Interviewer: The target is a polymerase beta nucleotidyltransferase domain-containing protein from a Latescibacteria bacterium, possibly a single domain: MFLVKKRGNPRMIHASKMKTVRTTEEELEEVARQFDGREDVVAIYVFGSFVTRRKRPEDIDVCVITRRRLDLEGELEVAARFPDDVDVIFFYRLPVKVRFNVFRQGRPLLVNDEDALLEVKARTIRQYQDSYRWIQRYRLRWFK

The starting binder is a nanobody, numbered sequentially along its chain: EVQLVESGGGLVQAGGSLRLSCVASGITSPLEINAWYRQPPGNERDWVATIFEEVILYADSVKGRFTVSRDNAKNTLYLQMNSLEPEDTATYYCWDFGRQIWGQGTLVTVSS

A model of the two together, with the target as the first chain:
Amino acid sequence: MFLVKKRGNPRMIHASKMKTVRTTEEELEEVARQFDGREDVVAIYVFGSFVTRRKRPEDIDVCVITRRRLDLEGELEVAARFPDDVDVIFFYRLPVKVRFNVFRQGRPLLVNDEDALLEVKARTIRQYQDSYRWIQRYRLRWFK
Amino acid sequence: EVQLVESGGGLVQAGGSLRLSCVASGITSPLEINAWYRQPPGNERDWVATIFEEVILYADSVKGRFTVSRDNAKNTLYLQMNSLEPEDTATYYCWDFGRQIWGQGTLVTVSS
Repeated sequence: MFLVKKRGNPRMIHASKMKTVRTTEEELEEVARQFDGREDVVAIYVFGSFVTRRKRPEDIDVCVITRRRLDLEGELEVAARFPDDVDVIFFYRLPVKVRFNVFRQGRPLLVNDEDALLEVKARTIRQYQDSYRWIQRYRLRWFK
Repeated sequence: EVQLVESGGGLVQAGGSLRLSCVASGITSPLEINAWYRQPPGNERDWVATIFEEVILYADSVKGRFTVSRDNAKNTLYLQMNSLEPEDTATYYCWDFGRQIWGQGTLVTVSS
């Protein structure tokens, strides 16, 4: 059940061309509210096409920030609550640059734990600074 | 073209205070993530402080002595530096992570 739905997502281009109704932000907010008070969920963000205004159904991205890594069954259970045209991504699976962009470009649909979210943001920003500083240092050295 | 311009550097005695400013010019949208870095003479550029929304981070060496803040209406980033030590001597740069641009730097010299 869950695996078929997620395996179908790589072929979303075909399925998305057949859809005439796109998921609205209000629908995403309603789905996110199903996680209200859930201990393992810190926050849920929308980003990607909803925020960048690149309007394609397969470009709708929701990022779930959890207190800990979920196993495959847990991830599928969470993802199954969202409509098929919405890509559900778990924050811990994202590269640092994309994690940073969740906060810079995205906005929250749900925040269960403000203190935990602040700690995740702080860690993400610190990691992003470290990765960029390393790359920039090598580039400047080559220029000079 | 967007540019960041630092000001407020100078010579100060140990224990003194300075307030640095970083003004963005040519900007049509607010500053996003902003950080202060410093480059001590003969050394690499080190991170000092970052402000992003409600998140404020400091390097351990400046925590409790320096305060970063910003005025979005003026597109200005500030660094209040108190209890300055000779080891704080450096050229101070501001950085906008969203636009990936540096300022020109402002020199701070702390004499003993």

How does it sit?

Designer: Every structure and binding effect here is predicted, not measured. The nanobody lies against a helical surface. Its CDR2 residues F52, V55 and L57 surround target I125, while I33 in CDR1 meets target F100. In CDR3, W95 and F97 rest on target Y132 and Y128, respectively. Binder T50 hydrogen-bonds to target Q129, and binder glutamates form salt bridges with target R104, K121 and R137.

Interviewer: How does L to P at position 57 compare with the starting design in affinity?

Designer: It is predicted to fall far short. The leucine rests against target A122 and I125, whereas the proline variant has no reliable placement. Proline has less reach and restricts the backbone, so it may disturb both packing and CDR2 shape.

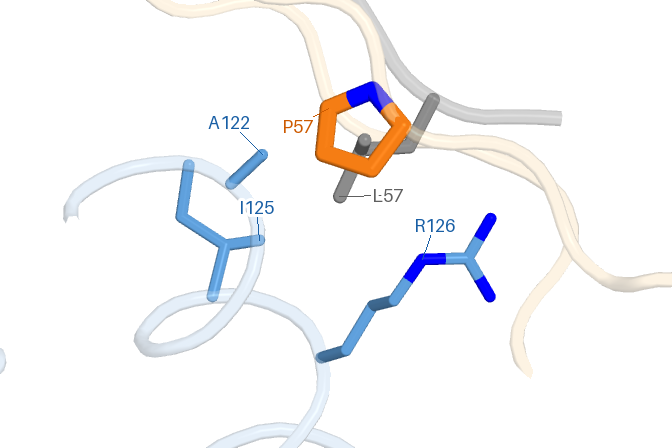
L to P at position 57, with the old side chain gray, the new one orange, and target A122, I125 and R126 blue. In every panel, a dashed line is a polar contact in that particular model; the text follows the consensus of the predictions, so the two can differ.

Interviewer: Would the nanobody bind better or worse after V to I at position 55?

Designer: Worse, by prediction. Valine touches target L118, K121, A122 and I125. Isoleucine loses A122, although binder D46 gains a salt bridge to target R133. The extra carbon may fit awkwardly against the helix.

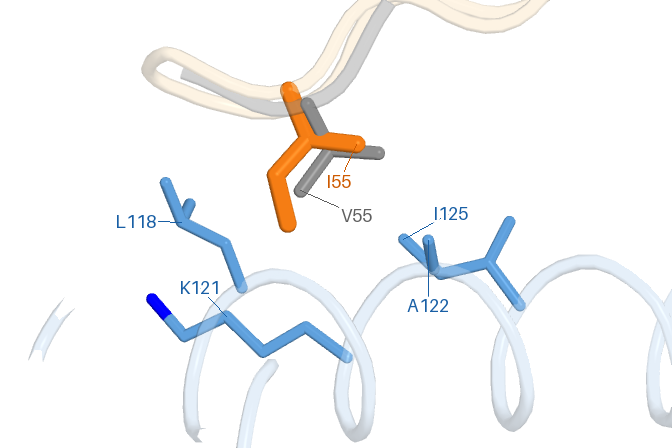
V to I at position 55, beside target L118, K121, A122 and I125.

Interviewer: Does I to F at position 33 bring stronger binding?

Designer: No, computed binding roughly matches the parent sequence, so isoleucine stays. The ring keeps target F100 and also reaches I125 and Y128, but the added contact brings no clear benefit.

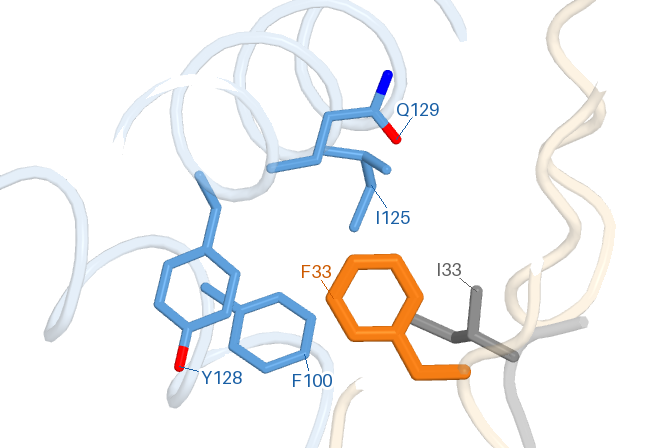
I to F at position 33, beside target F100, I125, Y128 and Q129.

Interviewer: F to W at position 97: keep or toss?

Designer: Either, as predicted binding is about the same; the parent sequence retains phenylalanine. Both rings lie against target Y128 and Q129, and tryptophan adds target F100. There seems to be room for a larger aromatic without any need for one.

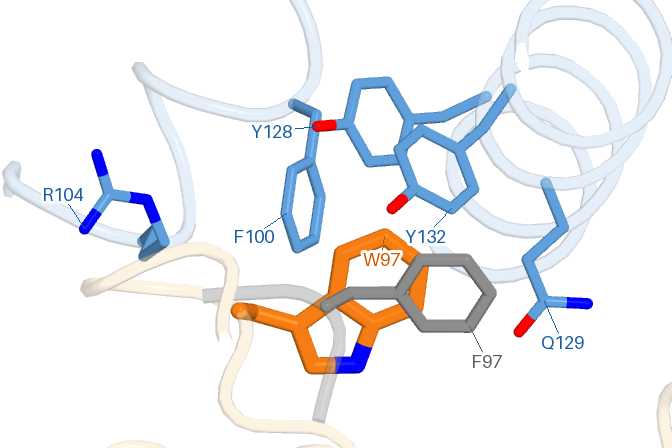
F to W at position 97, near target F100, Y128, Q129 and Y132.

Interviewer: How does F to L at position 52 measure up to the parent sequence?

Designer: Its expected affinity is far lower. Phenylalanine sits among target F103, R104 and I125, and with leucine no convincing complex emerges. A broad, flat ring probably spans those residues in a way the smaller side chain cannot.

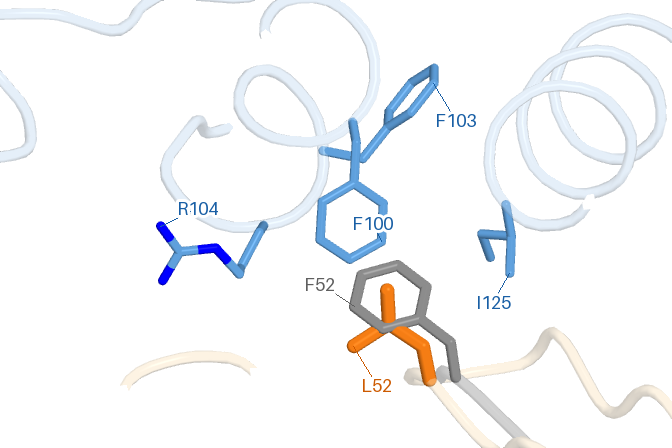
F to L at position 52, with target F100, F103, R104 and I125.

Interviewer: Is binding better or worse after N to T at position 34?

Designer: Far better, in the prediction, and this becomes the parent sequence. Neither side chain at this CDR1 position steadily touches the target. Elsewhere, binder I33 gains target Y128, framework Y37 hydrogen-bonds to target Q136, and framework R45 meets target L140. Some contacts go, including binder E53's salt bridge to target K121. Beta-branched threonine may favor a backbone shape that seats the nanobody better, but that is an inference.

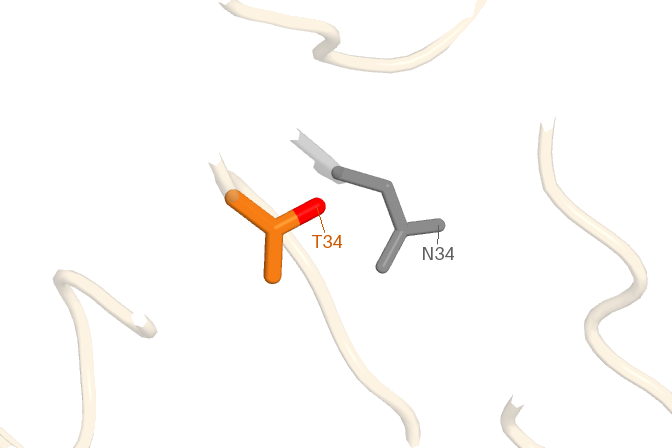
N to T at position 34, with no target residue near enough to draw.

Interviewer: Does I to T at position 56 strengthen binding?

Designer: No, modelled binding weakens. Neither residue makes a lasting target contact. Binder E53 regains its salt bridge, while binder Q100 leaves target I135. Isoleucine may support CDR2 from within the nanobody, though the contacts don't settle the cause.

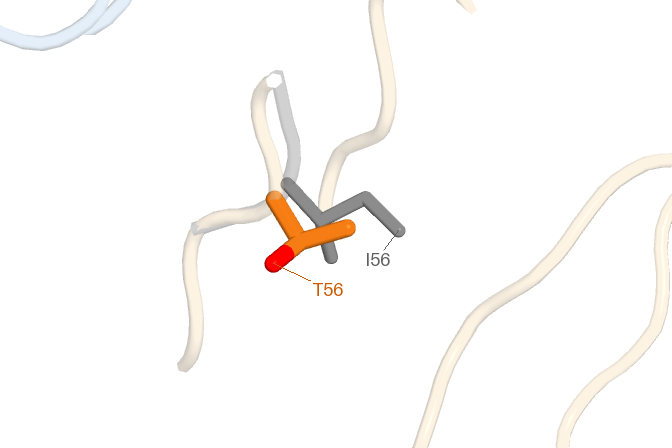
I to T at position 56, with no target residue in drawing range.

Interviewer: Keep or toss T to Q at position 50?

Designer: Toss; predicted binding is far worse. Threonine hydrogen-bonds to target Q129, and the glutamine variant finds no dependable binding arrangement. Glutamine can form hydrogen bonds too, but is probably too long for this space.

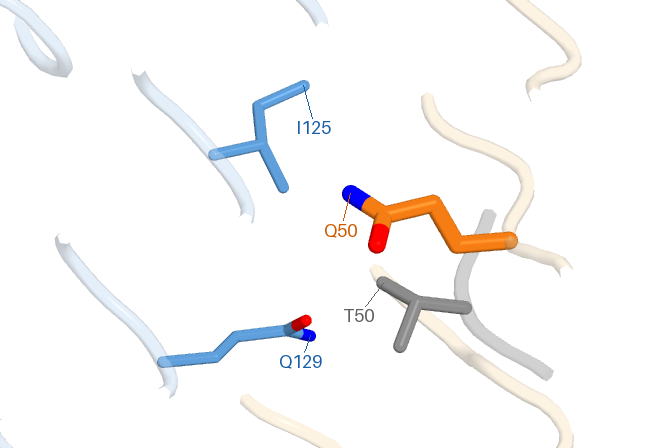
T to Q at position 50, beside target I125 and Q129.

Interviewer: Where does L to E at position 57 stand against the parent sequence?

Designer: Far below it in computed affinity. Leucine now touches target A122, I125 and R126, while glutamate leaves the placement uncertain. Despite the nearby arginine, burying a charge against alanine and isoleucine is likely costly.

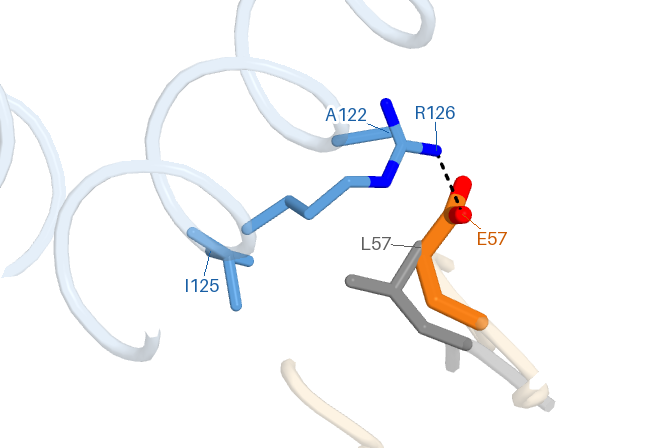
L to E at position 57, beside target A122, I125 and R126.

Interviewer: After L to F at position 57, would the nanobody bind better or worse?

Designer: Much worse, the prediction says. Leucine's fit against those same target residues gives way to no well-defined complex. Hydrophobicity alone seems insufficient, and the rigid ring may be too bulky.

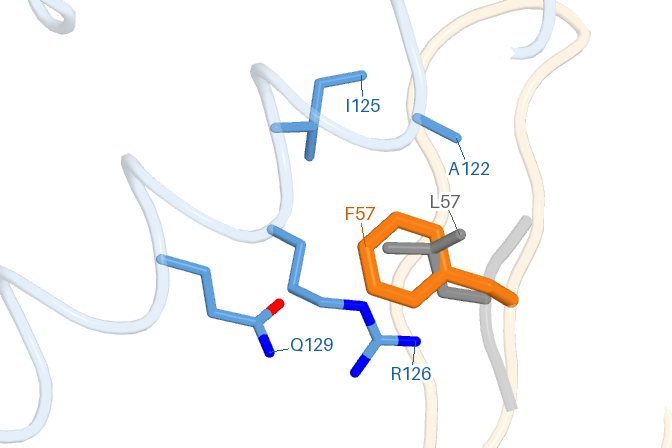
L to F at position 57, with target A122, I125, R126 and Q129.

Interviewer: Does L to K at position 57 give stronger binding?

Designer: No, binding is expected to weaken sharply, with no trustworthy placement. Lysine would bring a positive charge into leucine's nonpolar contact, where target R126 may also repel it.

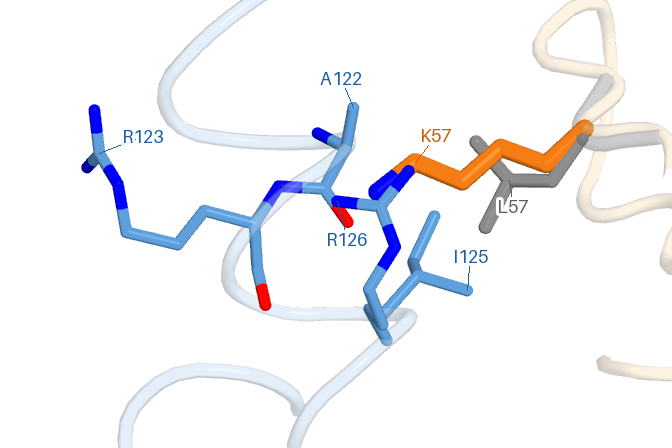
L to K at position 57, overlaid on the earlier design's pose, with target A122, R123, I125 and R126.

Interviewer: T to S at position 50: keep or toss?

Designer: Toss; modelled binding worsens. Serine preserves the hydrogen bond to target Q129, but binder R45, W95 and Q100 lose their packing against target L140, R139 and I135, respectively. Threonine's methyl group may help hold the interface in register.

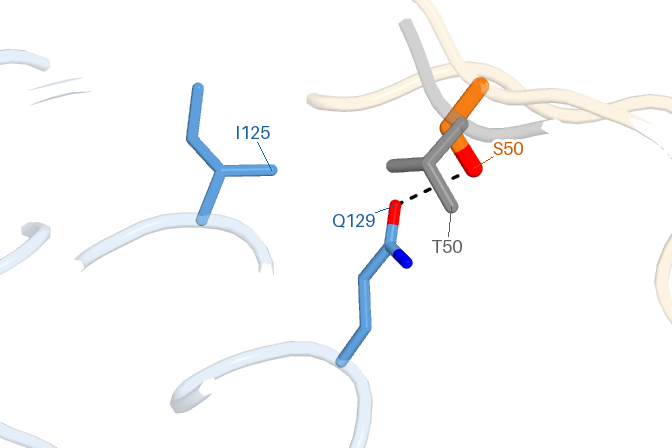
T to S at position 50, beside target I125 and Q129.

Interviewer: How does affinity compare after E to Y at position 32?

Designer: It is predicted to fall far short of the parent sequence. Glutamate forms a salt bridge with target R104. Tyrosine instead lies against target F100 and R104 and hydrogen-bonds to the backbone of F103 and R104. Meanwhile, binder Y37 and R45 lose their contacts with target Q136 and L140. The new interactions apparently cannot replace the charge pair and those framework contacts.

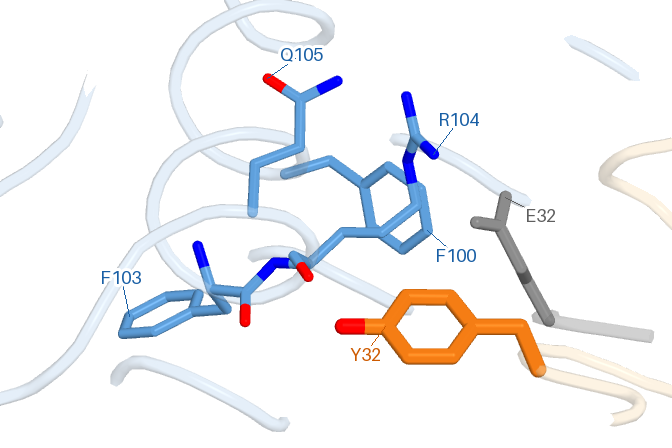
E to Y at position 32, with target F100, F103, R104 and Q105.

Interviewer: Better or worse with I to Y at position 33?

Designer: Far worse, as computed. Tyrosine keeps target F100 but trades Y128 for I125, and neighboring binder E32 loses its salt bridge to target R104. Phenylalanine is tolerated here, so the hydroxyl may be responsible, although that trial uses an earlier parent sequence.

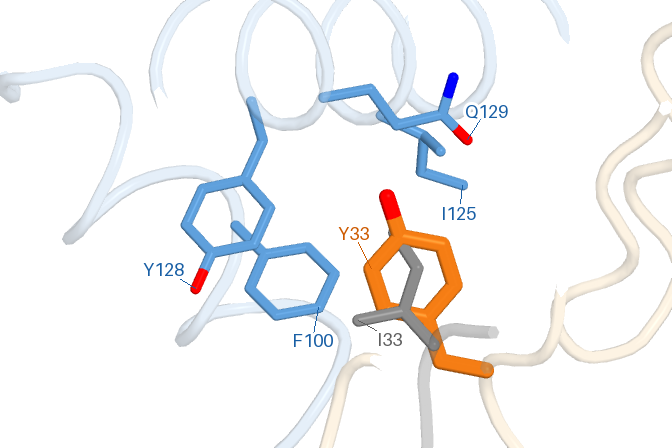
I to Y at position 33, beside target F100, I125, Y128 and Q129.

Interviewer: Does L to V at position 57 tighten binding?

Designer: No, predicted binding is far weaker. Valine still touches target A122, I125 and R126, but the nanobody shifts, separating binder E32 from target R104 and binder I33 from target Y128. The shorter side chain may reach its patch only at the expense of other contacts.

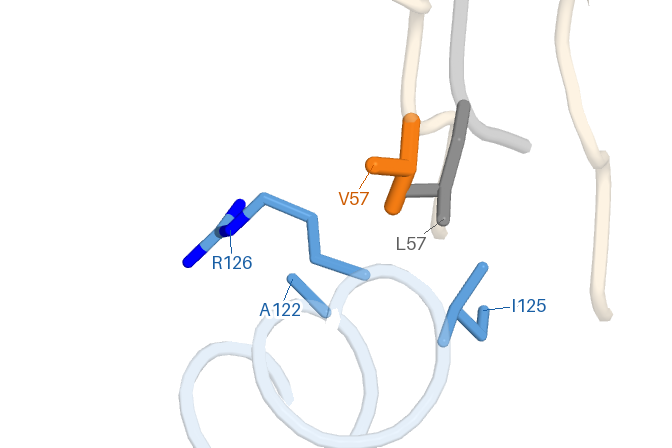
L to V at position 57, beside target A122, I125 and R126.

Interviewer: E to Q at position 53: keep or toss?

Designer: Keep; predicted binding improves, and the change enters the parent sequence. Glutamate only grazes target F103 and K121, whereas glutamine hydrogen-bonds to K121 and the F103 backbone. Its amide can donate as well as accept hydrogen bonds, which plausibly suits a spot between a backbone carbonyl and a lysine.

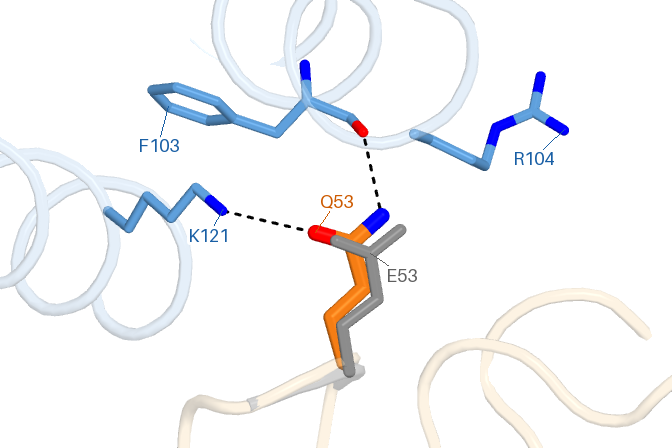
E to Q at position 53, with target F103, R104 and K121.

Interviewer: Which design comes out best overall?

Designer: The one carrying N to T at position 34 and E to Q at position 53. Its interface is confidently modelled, and it is predicted to bind far better than the start: EVQLVESGGGLVQAGGSLRLSCVASGITSPLEITAWYRQPPGNERDWVATIFQEVILYADSVKGRFTVSRDNAKNTLYLQMNSLEPEDTATYYCWDFGRQIWGQGTLVTVSS

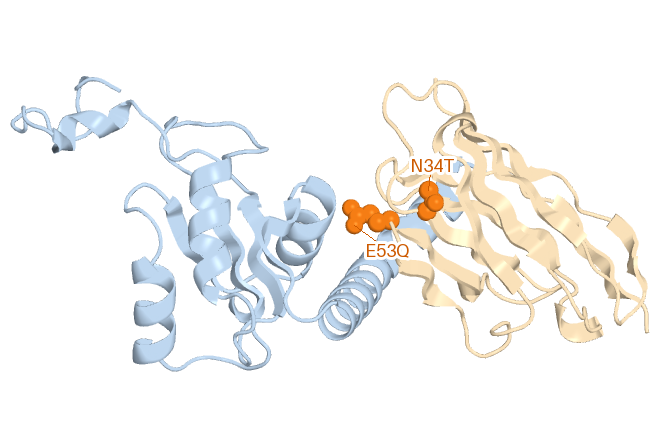
The final complex, with the target pale blue, the binder pale orange, and the changed side chains T34 and Q53 as orange spheres.

Interviewer: What does this target want from a binder?

Designer: The predictions favor a closely fitted hydrophobic center around target I125: an aromatic ring at binder position 52, valine at 55 and leucine at 57, where shorter, bulkier, charged and proline replacements all fare much worse. Around it, they favor specific polar partners: acidic E32 for target R104, compact T50 for target Q129, and the Q53 amide for target K121 and the F103 backbone.

Binder Y37, R45, W95, Q100 and W102 extend the modelled interface along the target stretch from Y132 to L140, though no trial changes them. Binder T34 and I56 are favored without steady target contact, so supporting positions deserve attention too.

Larger rings at binder positions 33 and 97 offer no predicted gain. The predictions argue against tyrosine at 33, against lengthening or trimming T50, and against adding local contacts at the cost of the salt bridge to target R104.